# Nanobody substitutions against a PPOX class enzyme

The target is a PPOX class putative F420-dependent enzyme from Chloroflexota.

Target sequence: MSLFNPDALALLQKPFIGRMAVVDFDGYPHSVPVWYMLDGDDLVITSFRDTRKVEYLRANPKGSIVVGGEDEVGIGYLIKGEFTVEDDLDWSWQRKITLLYEDPVTAEAHLAEWSQQPAVLIRLHPRKVVKVY

Starting nanobody, numbered sequentially: QVQLQESGGGLVQAGGSLRLSCAASGTSSNFYRTGWYRQAPGKEREFVAAIIGRNLELYADSVKGRFTISRDNAKNTVYLQMNSLKPEDTAVYYCAVEVFYHPNDELTKYWGQGTQVTVSS

Predicted starting complex, target first:
């Protein structure tokens, strides 16, 4: 049974900015904007490998993503769970996600540029979904 | 850095139309969100319309069916077509963009200087 009701699924299928929160080494929340995509009941996020959020996740996989709740989208969802980090060696996920957020010409130009750095796919395994306003 | 220049404002009679333009210049960047906001005298700035991501259009309820946002990526220009204008639409209209270098970087928001739209009854 999916944790997402139909309204949550409809919102999560749109290319909004997710607000990802992870725990830093001092125990404080670290919050960053991310692009995301649904993969079944999980959210997948693109990242360069050598970023602070990836370092923090290796030490503590717990965190959350908030989607929605902005001026033009009054309702949002806070999704809590555990993150895993996996390679995206053929860049197939990076391409899928980028094409939700950018037109094909811009997306291909960026993918060519970004592929010069190692990338990972970050997967949120949801445990709790909370409606927020 | 991104610089935004609005144009197309002015005085128009109720029921009329105006088309606002917002040309972006400066560092080449990817505009995640390009939008229009407005501020009437004595009121807070309010959302009007935006294009988010590849092609998601969002509108405030007060302008749905009357205003249309569009974007020309080749010209780095966003447009707001305003039809069936009402005196309540009188405001300074601001263009805003949110830009990124990579999807997991912080977004930077830039504002234009604003263009006055006055709708007479």
């Amino acid at each position: 049974m999916s944790l997402f009701n139909p309204d949550a699924l409809a919102l999560l299928q749109k290319p909004f900015i997710g607000r990802m929160a992870v725990v830093d080494f001092d125990g404080y929340p670290h919050s960053v904007p991310v692009w995301y995509m649904l993969d079944g009941d999980d959210l997948v996020i693109t990242s360069f490998r050598d970023t602070r959020k990836v370092e923090y996740l290796r030490a503590n996989p717990k965190g959350s993503i908030v989607v929605g709740g902005e001026d033009e989208v009054g309702i949002g969802y806070l999704i809590k769970g555990e993150f895993t980090v996996e390679d995206d060696l053929d860049w197939s996920w990076q391409r899928k996600i980028t094409l939700l957020y950018e037109d094909p010409v811009t997306a291909e130009a960026h993918l060519a540029e970004w592929s010069q750095q190692p990338a990972v796919l970050i997967r949120l395994h949801p445990r709790k979904v909370v409606k927020v306003y | 850095q991104v610089q935004l220049q609005e144009s197309g404002g002015g005085l128009v009679q109720a029921g009329g139309s105006l088309r606002l333009s917002c040309a972006a210049s400066g560092t080449s960047s990817n505009f995640y969100r390009t939008g229009w906001y407005r501020q009437a005298p004595g009121k807070e700035r309010e959302f009007v319309a935006a294009i988010i991501g590849r092609n998601l259009e969002l509108y405030a309820d007060s302008v749905k069916g009357r205003f249309t946002i569009s974007r020309d990526n080749a010209k780095n220009t966003v447009y707001l077509q305003m039809n069936s204008l009402k005196p309540e639409d009188t405001a300074v209209y601001y263009c805003a963009v949110e830009v990124f270098y990579h999807p997991n970087d912080e977004l930077t928001k830039y504002w234009g200087q604003g263009t006055q739209v006055t709708v007479s009854s």

All structures and binding effects are computed rather than measured.

## CDR2 and the CDR3 tip

Variant 1 carries the binder substitutions Ile52Met and Arg54Tyr. Ile52 rests on target Phe16, while Arg54 hydrogen-bonds to the target backbone at Leu99 and Tyr101 and lies along Glu102 to Pro104. Predicted affinity is essentially unchanged, so the starting design remains the parent sequence. Met52 and Tyr54 cover much the same surfaces, and a backbone bond to target Leu100 may offset those lost.

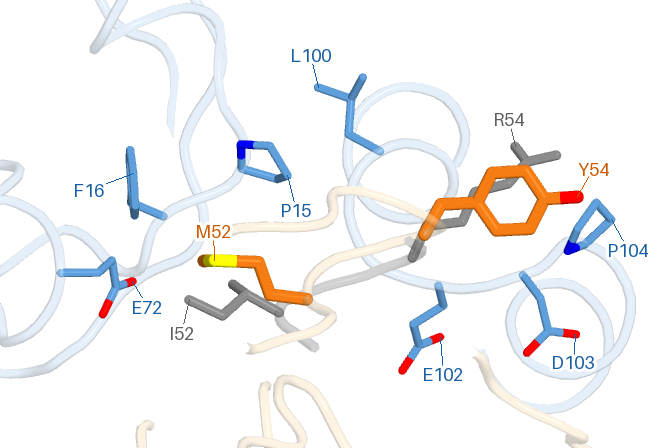
Arg54Tyr and Ile52Met near target Phe16 and Glu102 to Pro104, with old side chains gray, new ones orange and target residues blue. The close-ups each come from a single predicted structure, whose polar contacts are dashed; the discussion ignores those that don't recur across predictions.

Variant 2 pairs Ile52Val, beside target Phe16, with His102Phe, where histidine meets target Phe48 and Trp114. Predicted affinity rises sharply, and this becomes the parent sequence. Phe102 additionally reaches target Thr46, Ser47 and Gln94, Val52 stays on Phe16, and the binder framework engages target Asp71. The phenyl ring probably fills this aromatic patch better, although its effect is not isolated.

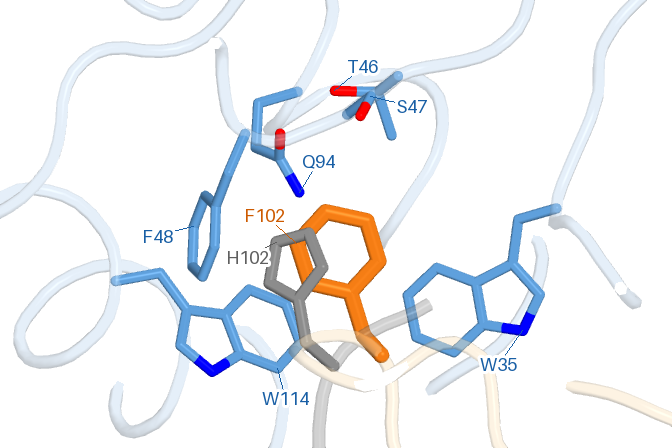
His102Phe among target Thr46, Phe48 and Trp114.

Variant 3 combines Phe102Leu, in that patch, with Asp105Leu, where aspartate touches target Val32 and forms a salt bridge with Lys53. The pair is predicted to destabilize the complex severely. Leu102 contacts only target His110 and Trp114, and Leu105 shifts to target Pro33 through Trp35. Losing the ring and the charge pair could both contribute.

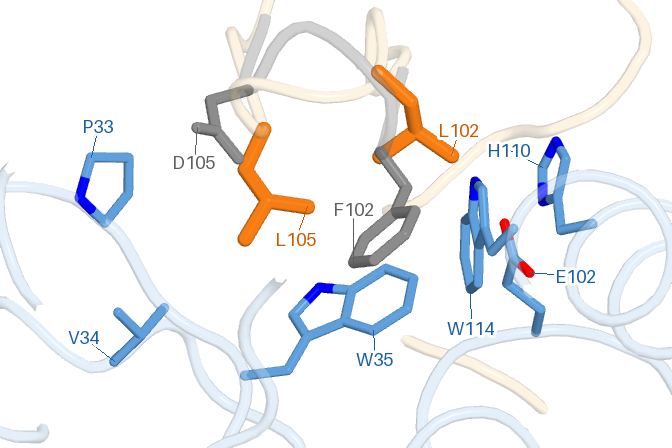
Phe102Leu and Asp105Leu near target Trp35 and Trp114, with the old binder overlaid on the new pose.

## Around target Pro33 to Trp35

Variant 4 introduces Tyr59Arg, Phe100Trp and Pro103Trp. Tyr59 grazes target Glu72, Phe100 covers target Ile17 and Pro33 to Trp35, and Pro103 sits against target Phe48 and Trp114. Predicted affinity falls. Trp100 hydrogen-bonds to the target Pro33 backbone but leaves Ile17, Trp103 loses target Trp114, and Arg59 has no lasting contact. The bulky indoles may fit poorly.

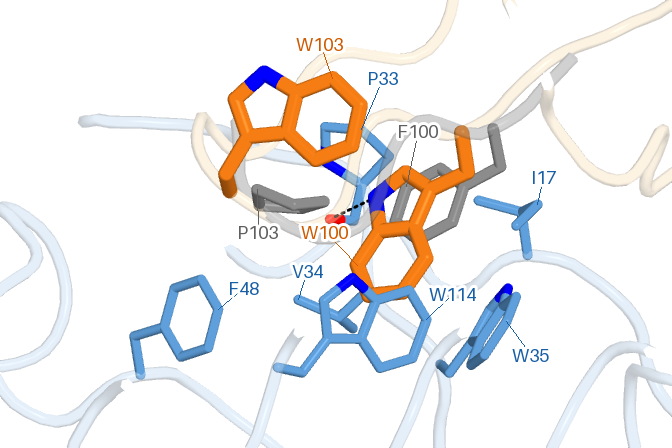
Phe100Trp and Pro103Trp near target Pro33, Trp35 and Phe48.

Variant 5 makes Phe100Tyr on the same strand, together with Gly53Ala, where glycine only brushes target Pro15, Leu100 and Tyr101. The combination is predicted to boost binding and becomes the parent sequence. Tyr100 keeps the ring's contacts and adds a hydrogen bond to the target Pro33 backbone, while Ala53 settles against target Pro15 and Tyr101. Either small addition could tighten the fit.

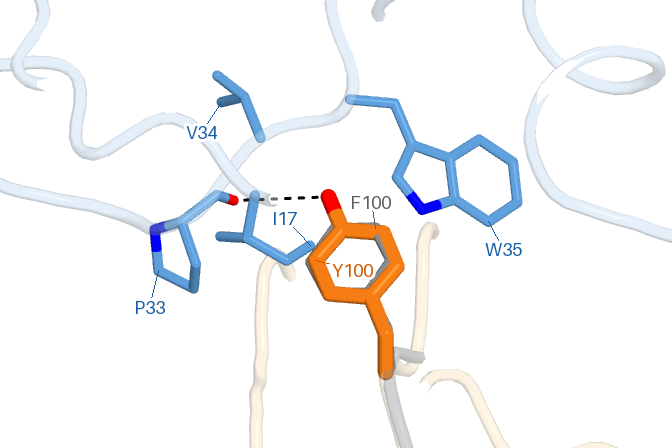
Phe100Tyr beside target Ile17 and Pro33 to Trp35.

In variant 6, Tyr100Asp replaces that tyrosine, and Glu106Arg alters a residue at the edge of target Pro33. Binding is predicted to diminish. Asp100 hydrogen-bonds to target Trp35 but gives up Ile17, Pro33 and Val34, while Arg106 stays peripheral. Lost ring packing is the likelier cause.

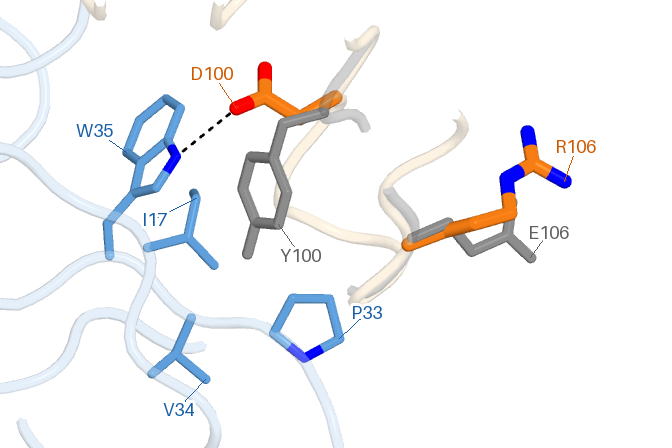
Tyr100Asp and Glu106Arg near target Pro33 and Trp35.

Variant 7 carries Phe102Leu and Pro103Asp. Both original residues contact target Phe48 and Trp114, and Phe102 also meets target Trp35, Thr46 and Ser47. Predicted affinity falls. Leu102 retains only target Phe48 and Trp114, and Asp103 only Phe48, suggesting that a smaller side chain and a charge suit this aromatic surface less well.

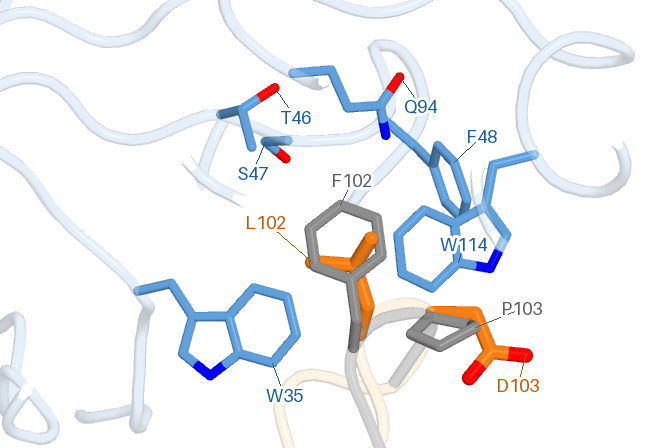
Phe102Leu and Pro103Asp near target Phe48 and Trp114.

## Target Pro15 to Ile17 and the CDR3 flank

Variant 8 joins Tyr32Trp with Asp105Val. Tyr32 hydrogen-bonds to the target backbone at Pro15 and Ile17 and leans on Phe16, Ile17 and Tyr101; Asp105 pairs with target Lys53. Predicted affinity drops steeply. Trp32 loses target Tyr101 and the Ile17 bond, Val105 moves onto target Pro33 to Trp35, and binder Tyr100 loses its Pro33 bond. As in variant 3, removing the salt bridge may displace CDR3.

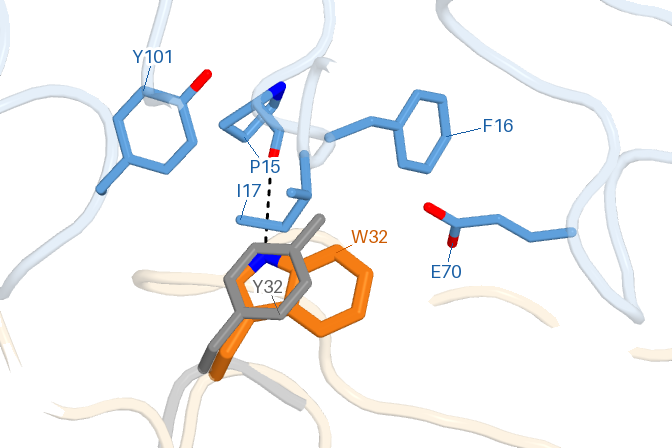
Tyr32Trp beside target Pro15 to Ile17 and Tyr101.

Variant 9 comprises Val52Met, Arg54Asn and Leu107Arg. Val52 now makes only glancing contact, Arg54 binds along target Leu99 to Pro104, and Leu107 covers target Ile17 and Pro33. The set is predicted to diminish binding greatly. Met52 remains marginal, Asn54 makes only a hydrogen bond to the target Leu100 backbone, and Arg107 approaches target Arg19. Lost packing and charge repulsion are both plausible causes.

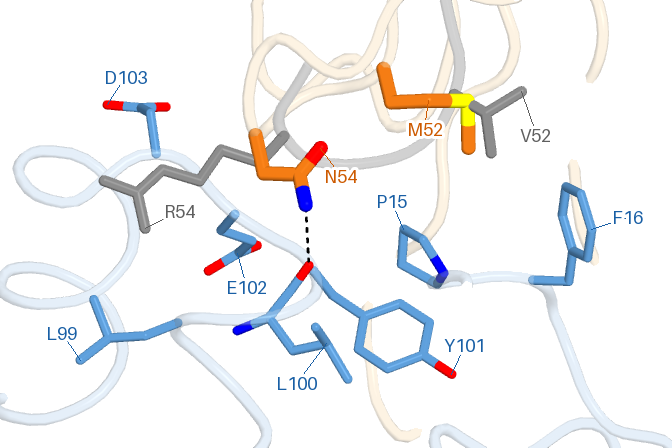
Arg54Asn and Val52Met near target Pro15 and Leu99 to Asp103.

Variant 10 applies Pro103Gln and Asp105Leu to the proline on target Phe48 and Trp114 and the aspartate on target Lys53. These are predicted to destabilize the complex. Gln103 loses target Trp114, and Leu105 again moves to target Pro33 through Trp35. Nonpolar contact there apparently does not repay what is lost.

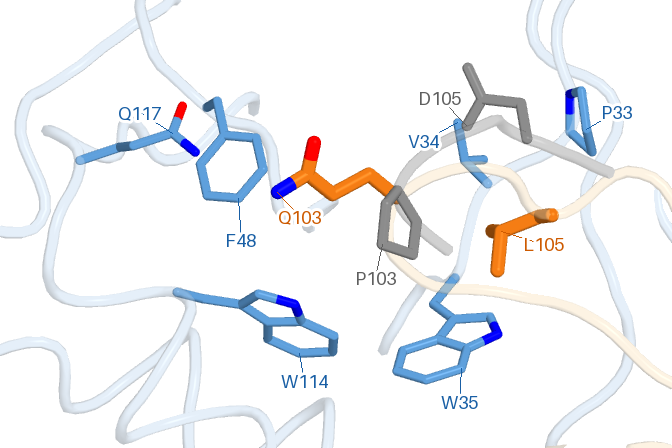
Asp105Leu and Pro103Gln near target Trp35 and Phe48, with the old binder overlaid on the new pose.

Variant 11 contains Val52Ile, Pro103Val and Lys109Arg. Val52 skims target Phe16, Pro103 contacts target Phe48 and Trp114, and Lys109 scarcely reaches target Asp71. Predicted affinity holds level, and the parent sequence is retained. Ile52 rests on target Phe16 and Arg109 forms a salt bridge with target Asp71, perhaps balancing Val103's loss of Trp114.

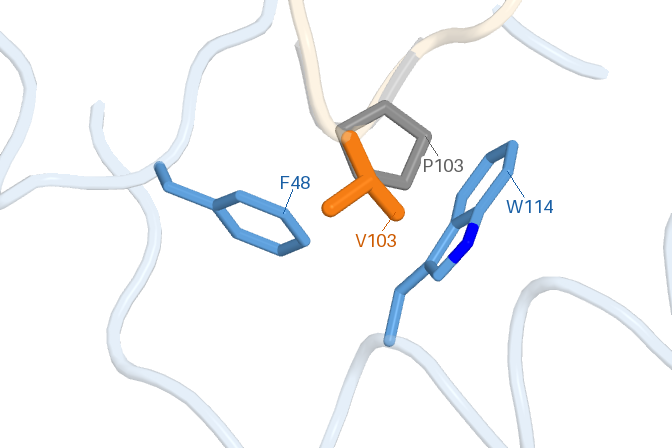
Pro103Val beside target Phe48 and Trp114.

Variant 12 repeats Val52Ile and Pro103Val, now with Glu106Ile, where glutamate grazes target Pro33. No clear change in binding is predicted, and the parent sequence stands. Ile52 and Val103 behave as before, and Ile106 stays peripheral. Compact, nonpolar valine seems an acceptable stand-in for proline, at least alongside Ile52.

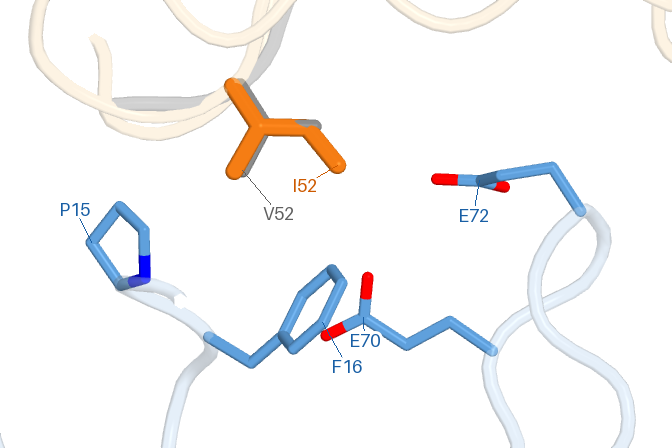
Val52Ile near target Pro15, Phe16 and Glu72.

## CDR1 and the target's acidic loop

Variant 13 combines Asn30Lys with Tyr32Ser. Asn30 hydrogen-bonds to target Glu102 and touches Thr106, while Tyr32 holds target Pro15 to Ile17. Predicted affinity barely moves, and neither substitution is kept. Lys30 hydrogen-bonds to target Thr106, but Ser32 has no persistent partner. The contacts do not explain why losing the tyrosine costs so little.

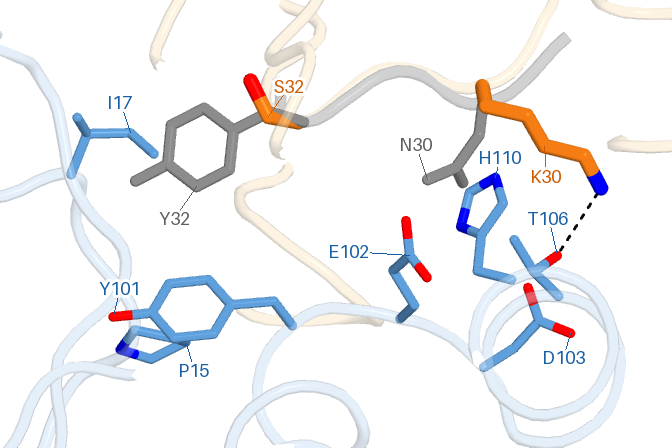
Tyr32Ser and Asn30Lys near target Ile17, Glu102 and Thr106.

Variant 14 introduces Phe31Ile, Arg33Gly and Lys109Arg. Phe31 has no stable target contact, Arg33 forms salt bridges with target Glu70, Asp71 and Glu72, and Lys109 brushes Asp71. Together they are predicted to stabilize the complex, giving a new parent sequence. Ile31 and Gly33 make no lasting contact, but target Glu72 now forms a salt bridge with binder Arg109 and a hydrogen bond with binder Tyr37. This arrangement may suit the acidic loop better, though the contacts alone do not show why it outweighs the loss of Arg33.

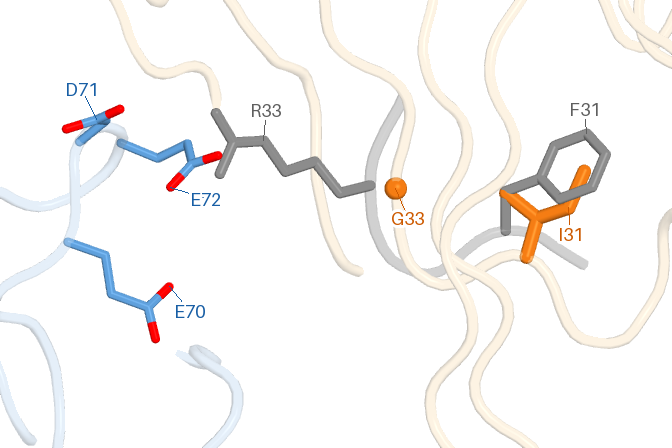
Arg33Gly and Phe31Ile with target Glu70 to Glu72.

## The target's aromatic surfaces

Variant 15 pairs Ala53Ser with Pro103Gly. Ala53 touches target Pro15 and Tyr101, and Pro103 touches target Phe48 and Trp114. Predicted affinity falls sharply. The complex cannot be modelled reliably, so the new contacts are unknown. Glycine might loosen CDR3, or serine might be too polar for its site.

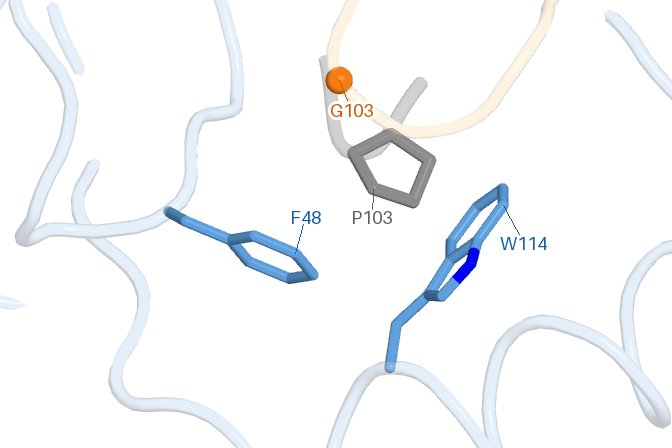
Pro103Gly near target Phe48 and Trp114, with the variant overlaid on the earlier design's pose.

Variant 16 carries Tyr32Val and Phe102Tyr. Tyr32 engages target Pro15 to Ile17 and Tyr101, while Phe102 lies against target Thr46 to Phe48 and Trp114. The pair is predicted to diminish binding. Tyr102 keeps its packing and adds hydrogen bonds to target Thr46 and the Ser47 backbone, but Val32 only grazes target Trp35, and binder Tyr100 and Leu107 leave target Ile17. Since Ser32 is tolerated in variant 13, the cost may lie in burying the new hydroxyl or in this wider retreat from Ile17.

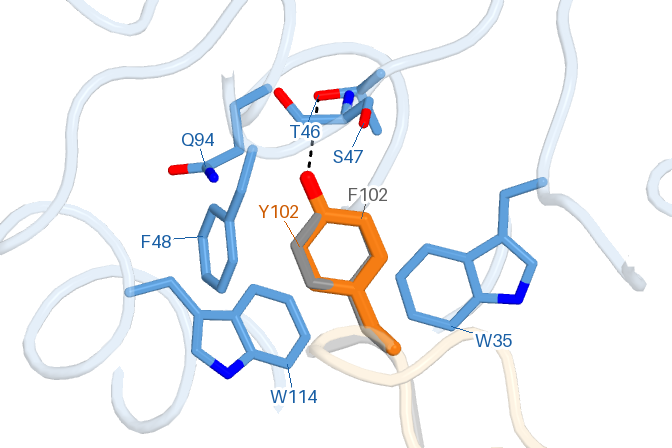
Phe102Tyr among target Thr46 to Phe48 and Trp114.

Variant 17 combines Ala53Gly, Tyr100Phe and Pro103Val, at residues touching target Pro15 and Tyr101, Ile17 and the Pro33 strand, and Phe48 and Trp114, respectively. Predicted affinity falls. Gly53 makes little contact, Phe100 lacks target Ile17 and the Pro33 hydrogen bond, and Val103 misses target Trp114. Because Val103 is tolerated in variants 11 and 12, undoing variant 5 is the likelier cause.

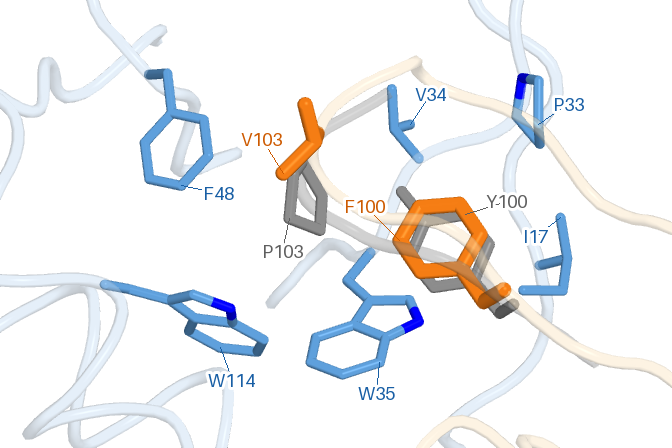
Tyr100Phe and Pro103Val near target Pro33, Phe48 and Trp114.

## The whole interface

Variant 14 is the best design, with predicted affinity far above that of the start. It carries Phe31Ile, Arg33Gly, Ile52Val, Gly53Ala, Phe100Tyr, His102Phe and Lys109Arg.

Final sequence: QVQLQESGGGLVQAGGSLRLSCAASGTSSNIYGTGWYRQAPGKEREFVAAIVARNLELYADSVKGRFTISRDNAKNTVYLQMNSLKPEDTAVYYCAVEVYYFPNDELTRYWGQGTQVTVSS

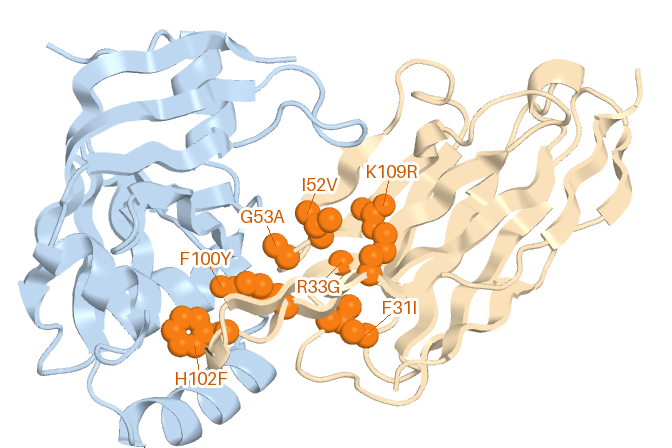
The final complex, with the target pale blue, the binder pale orange and side chains that differ from the start as orange spheres.

The predictions favor an interface carried largely by CDR3, although substitutions always come in groups and individual roles are inferred. The preferred binder has phenylalanine at 102 and proline, or possibly valine, at 103 against target Phe48 and Trp114. It has tyrosine at 100 bonding to the target Pro33 backbone, aspartate at 105 opposite target Lys53, and leucine at 107 over target Ile17. Support comes from alanine at 53, a long side chain at 54, and arginine at 109 facing the target's acidic loop. Position 52 tolerates several nonpolar residues, and the evidence at 32 is mixed.

The predictions disfavor variants with a nonpolar residue at 105, leucine or tyrosine at 102, aspartate or tryptophan at 100, a bulky, polar or flexible residue at 103, or a positive charge near target Arg19.